# Nanobody replacements against a Thorarchaeota ArnR1-like protein

The target was the ArnR1-like winged helix-turn-helix domain-containing protein from a Thorarchaeota archaeon.

Target sequence, possibly a single domain: MESSESSTIATFSAETIRHLIGGMGIELLSLIQQGCVNDYELKRYSSITQGCLDVKIPLLKTLSLLTGDSDGYEITALGETFLQRVLGWED

Starting nanobody, numbered sequentially: DVQLVESGGGVVQPGGSLRLSCVASGYTDSLIVIGWYRQAPGKEREKVAHIFWSGGTVYADSAKGRFTISRDESKNTVYLQMNSLRPEDTAAYYCRAQGLSPSEDYWGQGTLVTVSS

Co-folded model of the target and the binder:
């Protein structure tokens, strides 16, 4: 049917995104989708460090998989689609 | 290549508990996540819970508050502690492990859980 005017998935393949964000990027998206929406919660419910967040969060935002800031992240529809493709996991 | 072996299934009364184990063997260094799926008779397979190598856990709504996933890194074993079991938890439970590459997607053969009076 009709394609969107622009799509980050159409710009980059899922394989490319996997390599760019790594396993920890996938973990971050999954935790945020589940409800761990700030730096404090992400660090509390995983072993992810602030240094990792400082690198991975900007990358996820640049890829349009995530929005928000350190007080309130939200996964995008594109991010949810990406997770379904790579993990086959739905909340 | 990775092999997954589930154990700990059985028959239990409603309100009871079971602990499932999944032992991973082979070349497990590239895995990023391991978890549990289940399939009840006549139903589609559904996600239950998974745990990332860095320790992050994700639960399906049906599992939250009753099930706990954990990992013993020294034994390459992932556990699913299932409490307050209900008849609707009756299913074959499957362990699944995934790596970063799409080809790194492994399933066990399953362990049967039956919750009935």
């Amino acid at each position: 049917m009709e394609s969107s005017e622009s799509s980050t998935i159409a710009t980059f393949s899922a394989e490319t995104i996997r390599h760019l964000i790594g396993g920890m990027g996938i973990e971050l998206l999954s935790l945020i989708q589940q409800g761990c929406v700030n730096d404090y919660e992400l660090k509390r419910y995983s072993s992810i460090t602030q240094g990792c967040l400082d690198v991975k969060i900007p990358l996820l935002k640049t890829l349009s998989l995530l929005t928000g800031d350190s007080d309130g992240y939200e996964i995008t529809a594109l991010g949810e689609t990406f997770l379904q493709r790579v993990l086959g996991w739905e909340d | 290549d990775v092999q997954l072996v589930e154990s700990g299934g059985g028959v239990v009364q409603p309100g009871g508990s079971l602990r499932l184990s999944c032992v991973a063997s082979g070349y497990t260094d590239s895995l990023i996540v391991i978890g549990w799926y289940r399939q009840a008779p006549g139903k589609e397979r559904e996600k239950v819970a998974h745990i990332f190598w860095s320790g992050g856990t994700v639960y399906a709504d049906s599992a939250k508050g009753r099930f706990t996933i954990s990992r013993d890194e020294s034994k390459n074993t992932v556990y699913l502690q299932m409490n307050s079991l209900r008849p609707e938890d009756t299913a074959a439970y499957y362990c699944r492990a995934q790596g970063l590459s799409p080809s790194e997607d492994y399933w066990g053969q399953g362990t049967l859980v039956t919750v009935s009076s």

All structures and binding outcomes here were computed, not measured.

## p.Trp53Glu

Edited by p.Trp53Glu, the nanobody was predicted to bind far more strongly, and this candidate became the incumbent, the design to beat. In CDR2, Trp53 had made no steady target contact. Glu53 only grazed target Gly23 and Glu27, while binder Ser54 gained a backbone hydrogen bond to Glu27. With so little direct contact, the benefit may have come from shedding a bulky ring and letting the loop settle.

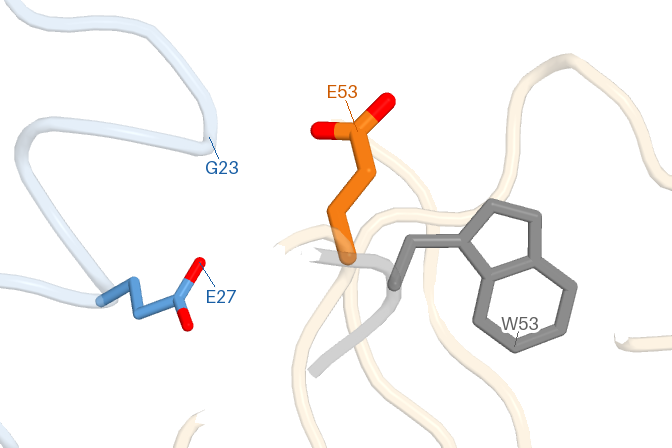
The p.Trp53Glu replacement beside target Gly23 and Glu27, with the old side chain gray, the new one orange and target residues blue. Dashes in these pictures mark polar contacts in a single prediction; the description keeps to bonds found in a majority of the models.

## p.Ser54Ala

In the model, p.Ser54Ala appeared to have little effect on binding, and the incumbent stayed. This CDR2 position lost its side-chain hydrogen bond to target Glu27, kept its backbone bonds to Glu27 and Ser47, and began packing against Met24. Binder Glu53 also reached Met24 and Gly55 bonded to Glu27, while Val58 left target Ser30. The serine hydroxyl therefore seemed dispensable.

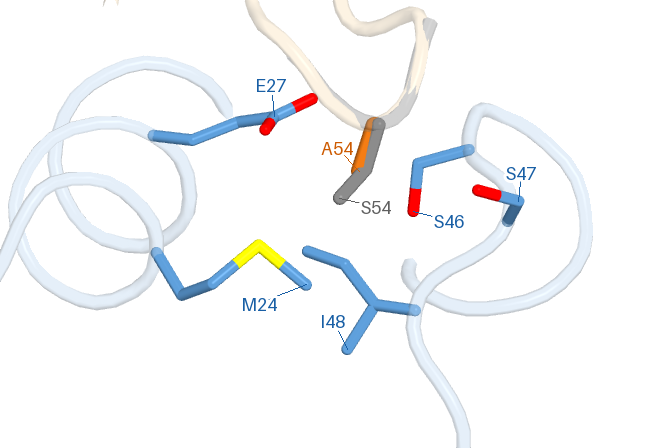
The p.Ser54Ala replacement with target Met24, Glu27, Ser47 and Ile48.

## p.Ser54Phe

The p.Ser54Phe candidate was predicted to associate more readily than the incumbent and took its place. Phe54 kept the backbone bonds and exchanged the hydroxyl's hydrogen bond for packing against target Met24, Glu27 and Ile48. Binder Gly55 gained a backbone bond to Glu27. Covering this partly hydrophobic patch plausibly outweighed the contacts lost between binder Phe52, Val58 and Tyr59 and target Ile26, Ser30 and Gln34, respectively.

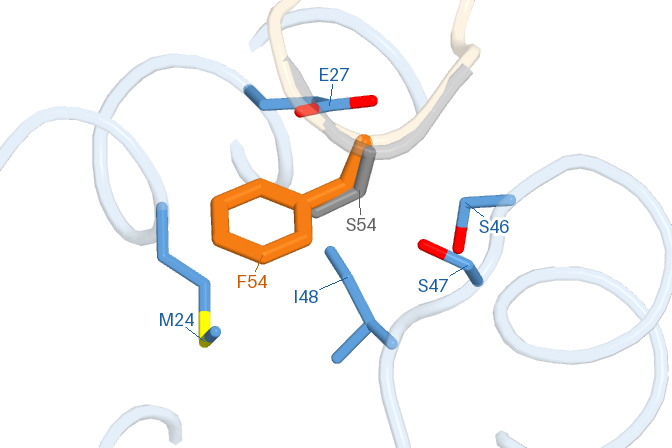
The p.Ser54Phe replacement with target Met24, Glu27, Ser47 and Ile48.

## p.Phe52Leu

For predicted binding, p.Phe52Leu was a setback, and it was dropped. Phe52, in CDR2, had lain against target Glu27, Ser30 and Leu87. Leucine kept Glu27 and Leu87 but no longer reached Ser30. New contacts from binder Val33 to Leu87 and from the Glu53 backbone to Glu27 did not compensate, suggesting that the broad ring filled this surface better.

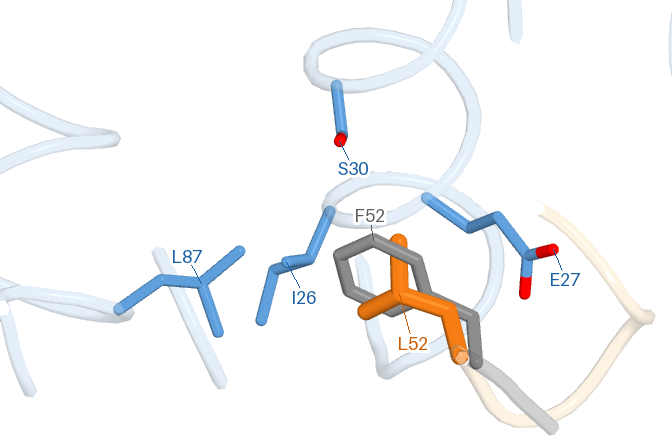
The p.Phe52Leu replacement with target Glu27, Ser30 and Leu87.

## p.Pro102Tyr

Predictions put p.Pro102Tyr on par with the incumbent, which remained. Pro102, in CDR3, had packed against target Glu15 and Arg18, and tyrosine extended that contact to Val86. Binder Tyr37 gained a hydrogen bond to the target's Gly88 backbone, as did Gln98 to Trp89. The contacts did not explain why these additions brought no clear benefit.

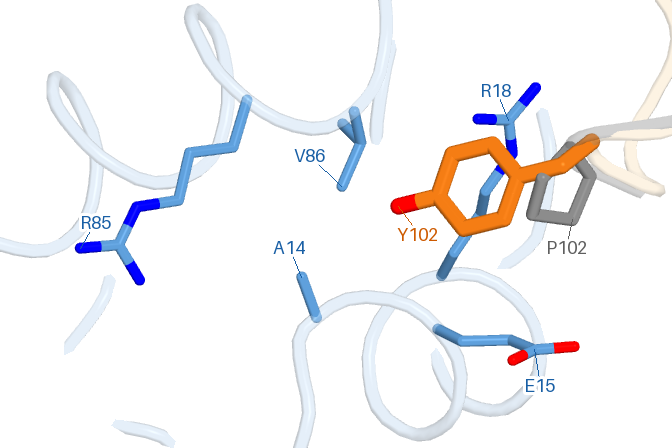
The p.Pro102Tyr replacement with target Glu15, Arg18 and Val86.

## p.Gly56Leu

Once p.Gly56Leu was in the sequence, predicted affinity was far lower, and the candidate was discarded. Gly56, in CDR2, had offered only a backbone hydrogen bond to target Glu27. Leucine kept it and added packing on Glu27, Ser30 and Leu31, while binder Pro102 lost target Arg18. The extra packing may have come with crowding against the helix, or with strain in a turn suited to glycine.

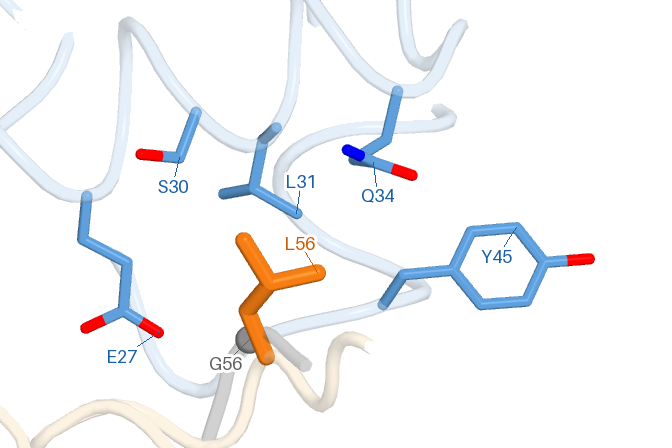
The p.Gly56Leu replacement with target Glu27, Ser30 and Leu31.

## p.Arg96Thr

Edited by p.Arg96Thr, the nanobody was expected to bind about as strongly as before, so Arg96 stayed. The arginine, at the base of CDR3, had only brushed target Leu87 and Gly88, and threonine brushed Trp89 instead. Binder Gln98 and Ser103 gained hydrogen bonds to target Arg18 and Glu15, respectively, while Pro102 lost its packing on Arg18. The loop seemed to trade contacts with little net effect.

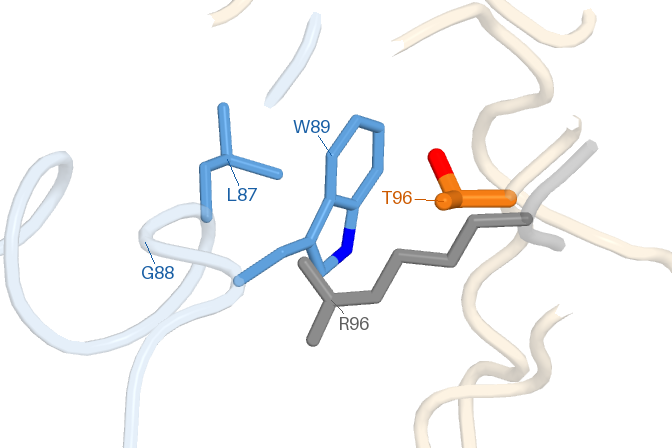
The p.Arg96Thr replacement with target Leu87, Gly88 and Trp89.

## p.Gly56Asn

The p.Gly56Asn replacement appeared to impair modelled binding and was not kept. Asparagine preserved glycine's backbone bond to target Glu27, packed on Glu27 and Leu31, and hydrogen-bonded to Ser30 and Gln34. Binder Val58 lost its packing on Gln34. A polar side chain thus cost less than leucine, but both results suggested that this spot favored glycine's small size or backbone freedom.

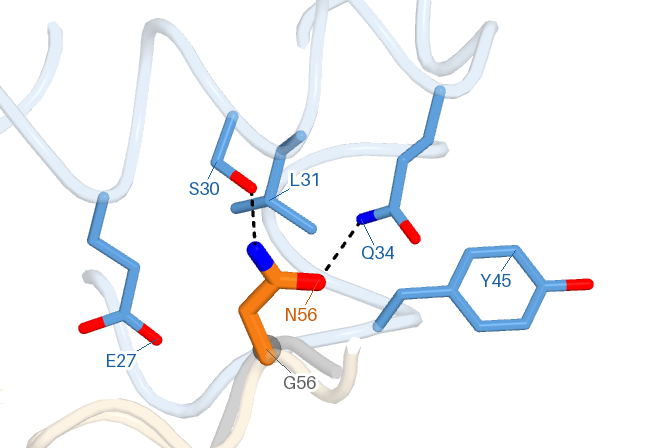
The p.Gly56Asn replacement with target Glu27, Ser30, Leu31 and Gln34.

## p.Phe54Lys

The p.Phe54Lys candidate was predicted to associate less readily than the incumbent and was set aside. Lysine retained the backbone bonds and the packing on target Glu27 and Ile48, but lost Met24 and showed no salt bridge to Glu27. Binder Val58 and Tyr59 regained their contacts with target Ser30 and Gln34. A flexible, charged chain probably covered the patch less well than a ring.

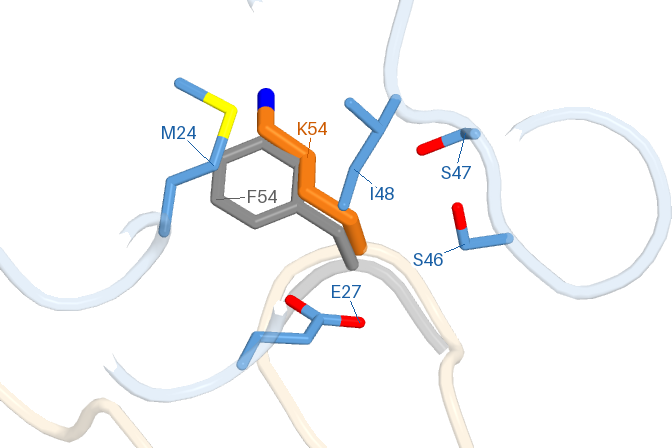
The p.Phe54Lys replacement with target Met24, Glu27, Ser47 and Ile48.

## p.Leu100Ile

In predicted binding, p.Leu100Ile amounted to a neutral change, and Leu100 was retained. At this CDR3 position, both residues made a backbone hydrogen bond to target Arg18 and packed against Arg18, His19 and Gly22. The surface apparently accepted either branching pattern in an aliphatic side chain of this size.

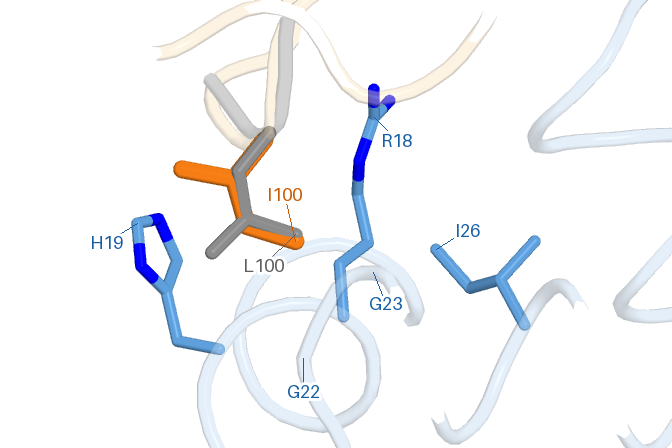
The p.Leu100Ile replacement with target Arg18, His19 and Gly22.

## p.Phe52Pro

Predictions made p.Phe52Pro a far looser binder than the incumbent, which stood. Phenylalanine had packed on target Glu27, Ser30 and Leu87, but the proline candidate could not be placed reliably, so its contacts were unknown. Proline removes both the aromatic ring and a backbone amide hydrogen, and may have distorted CDR2 as well.

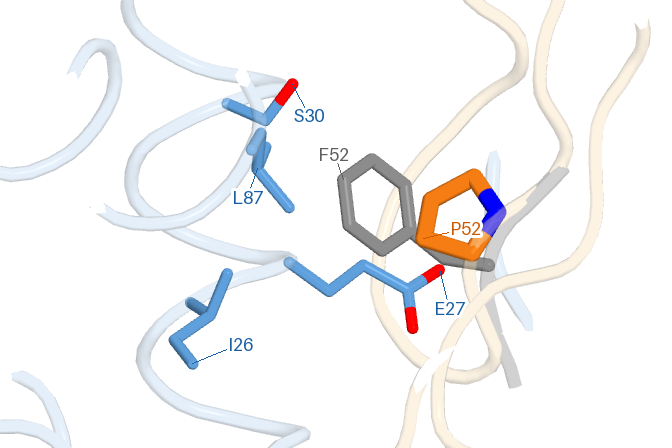
The p.Phe52Pro variant laid onto the earlier design's pose, with target Glu27, Ser30 and Leu87.

## p.Phe54Leu

With p.Phe54Leu in place, computed affinity was lower, and Phe54 stayed. Leucine touched the same target residues, Met24, Glu27 and Ile48, and kept the backbone bonds to Glu27 and Ser47. The contacts alone therefore did not account for the loss. Taken with serine, alanine and lysine, the result suggested a preference for a large, flat ring beyond simple hydrophobicity.

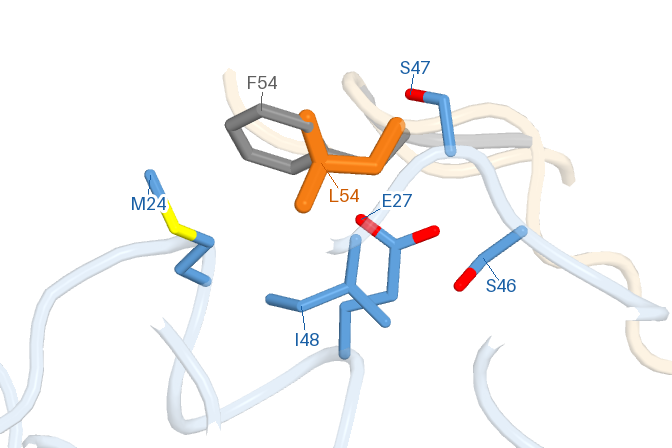
The p.Phe54Leu replacement with target Met24, Glu27, Ser47 and Ile48.

## p.Val33Ala

Edited by p.Val33Ala, the nanobody was predicted to bind about as strongly as the incumbent, which was retained. Val33, in CDR1, had only skimmed target Leu87, and the shorter alanine made no steady contact. That marginal touch seemed to contribute little.

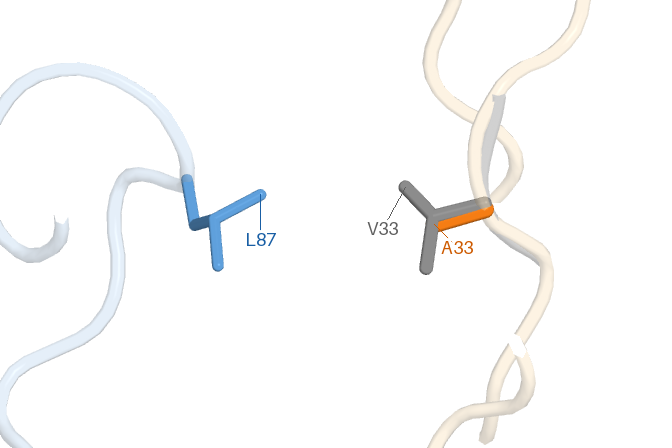
The p.Val33Ala replacement beside target Leu87.

## p.Phe52Lys

In the model, p.Phe52Lys appeared to impair binding severely, and it was rejected. No dependable arrangement of the complex emerged, so nothing could be said of what replaced the ring's packing on target Glu27, Ser30 and Leu87. Lysine might have been expected to pair with Glu27, but alongside leucine and proline, its result pointed to a need for broad nonpolar coverage here.

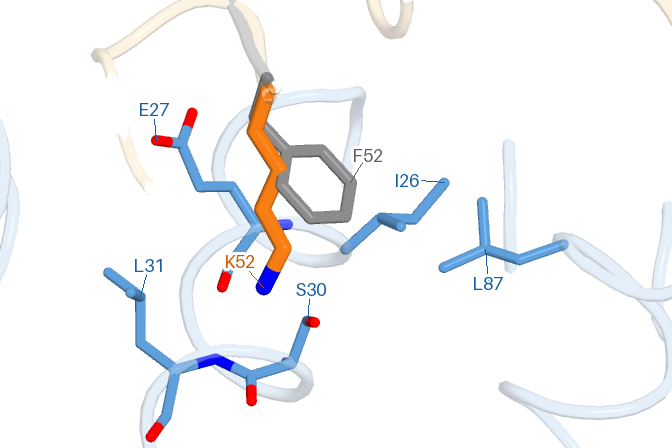
The p.Phe52Lys variant laid onto the earlier design's pose, with target Glu27, Ser30 and Leu87.

## p.His50Asn

The p.His50Asn candidate was predicted to associate more readily and became the incumbent. His50, at the start of CDR2, had made only glancing contact with target Leu87, and asparagine made no steady contact at all. Elsewhere, binder Val58 regained packing on target Ser30, Tyr59 recovered its backbone bond to Gln34, and Arg96 hydrogen-bonded to the Gly88 backbone. The smaller residue may have let its neighbors seat more closely.

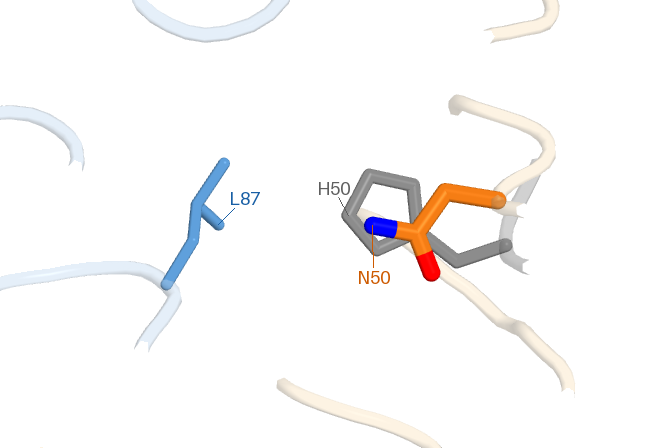
The p.His50Asn replacement beside target Leu87.

## p.Glu53His

The computed verdict on p.Glu53His was a neutral change, leaving Glu53 in place. Glutamate had lightly touched target Gly23 and Glu27, and histidine lightly touched only Glu27. Since a negative charge seemed unnecessary, the earlier gain at this position more likely reflected the removal of tryptophan.

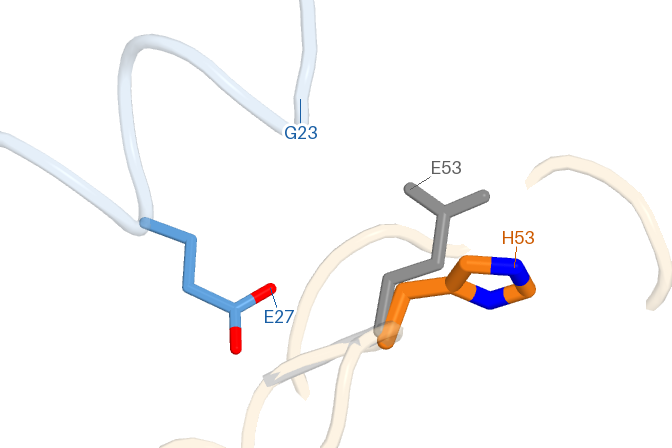
The p.Glu53His replacement with target Gly23 and Glu27.

## p.Gly55Thr

Predictions left p.Gly55Thr far looser than the incumbent, and it was not adopted. Gly55, in CDR2, had made a backbone hydrogen bond to target Glu27, whereas the threonine candidate yielded no trustworthy placement. A beta-branched residue may have been unable to adopt the turn's backbone shape, though no contacts were available to support this.

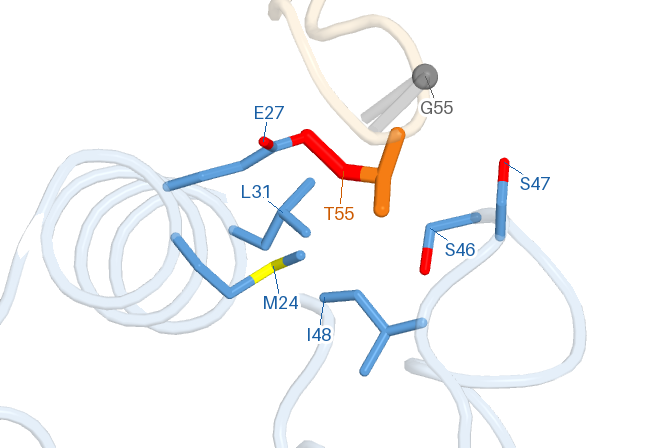
The p.Gly55Thr replacement with target Met24, Glu27, Leu31 and Ser47.

## The final design and the target's preferences

The best design carried p.His50Asn, p.Trp53Glu and p.Ser54Phe. It was predicted to bind far better than the starting nanobody, with a confidently modelled interface.

Final sequence: DVQLVESGGGVVQPGGSLRLSCVASGYTDSLIVIGWYRQAPGKEREKVANIFEFGGTVYADSAKGRFTISRDESKNTVYLQMNSLRPEDTAAYYCRAQGLSPSEDYWGQGTLVTVSS

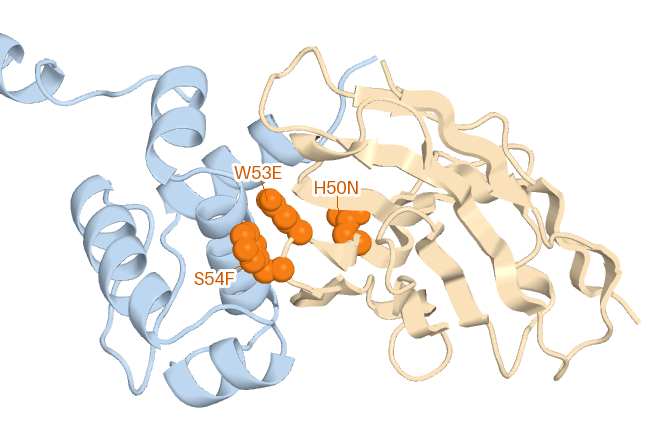
The whole final complex, with the target pale blue, the binder pale orange and the side chains that differ from the start as orange spheres.

The predictions favored an interface centered on CDR2. Phenylalanine was preferred both at binder position 52, against target Glu27, Ser30 and Leu87, and at 54, against Met24, Glu27 and Ile48. The backbone of binder residues 54 to 56 bonded to target Glu27, and that of 54 also to Ser47, with glycine favored at 55 and 56. Binder Thr57, Val58 and Tyr59 extended the interface to target Gln34. At the margins, asparagine outdid histidine at binder position 50, and glutamate or histidine served at 53.

CDR3 was more tolerant. Leucine or isoleucine suited position 100, against target Arg18 and Gly22, and the replacements at 96 and 102 changed little, as did alanine at 33 in CDR1. Binder Gln98 on target Val86 and Leu87, Ile32 on Gly23, and framework Tyr37 and Arg45 on Trp89 also made contact, but were never varied.

The predictions argued against giving up either phenylalanine, restoring tryptophan at 53, or adding side chains at 55 and 56, even where a larger residue at 56 offered extra contacts.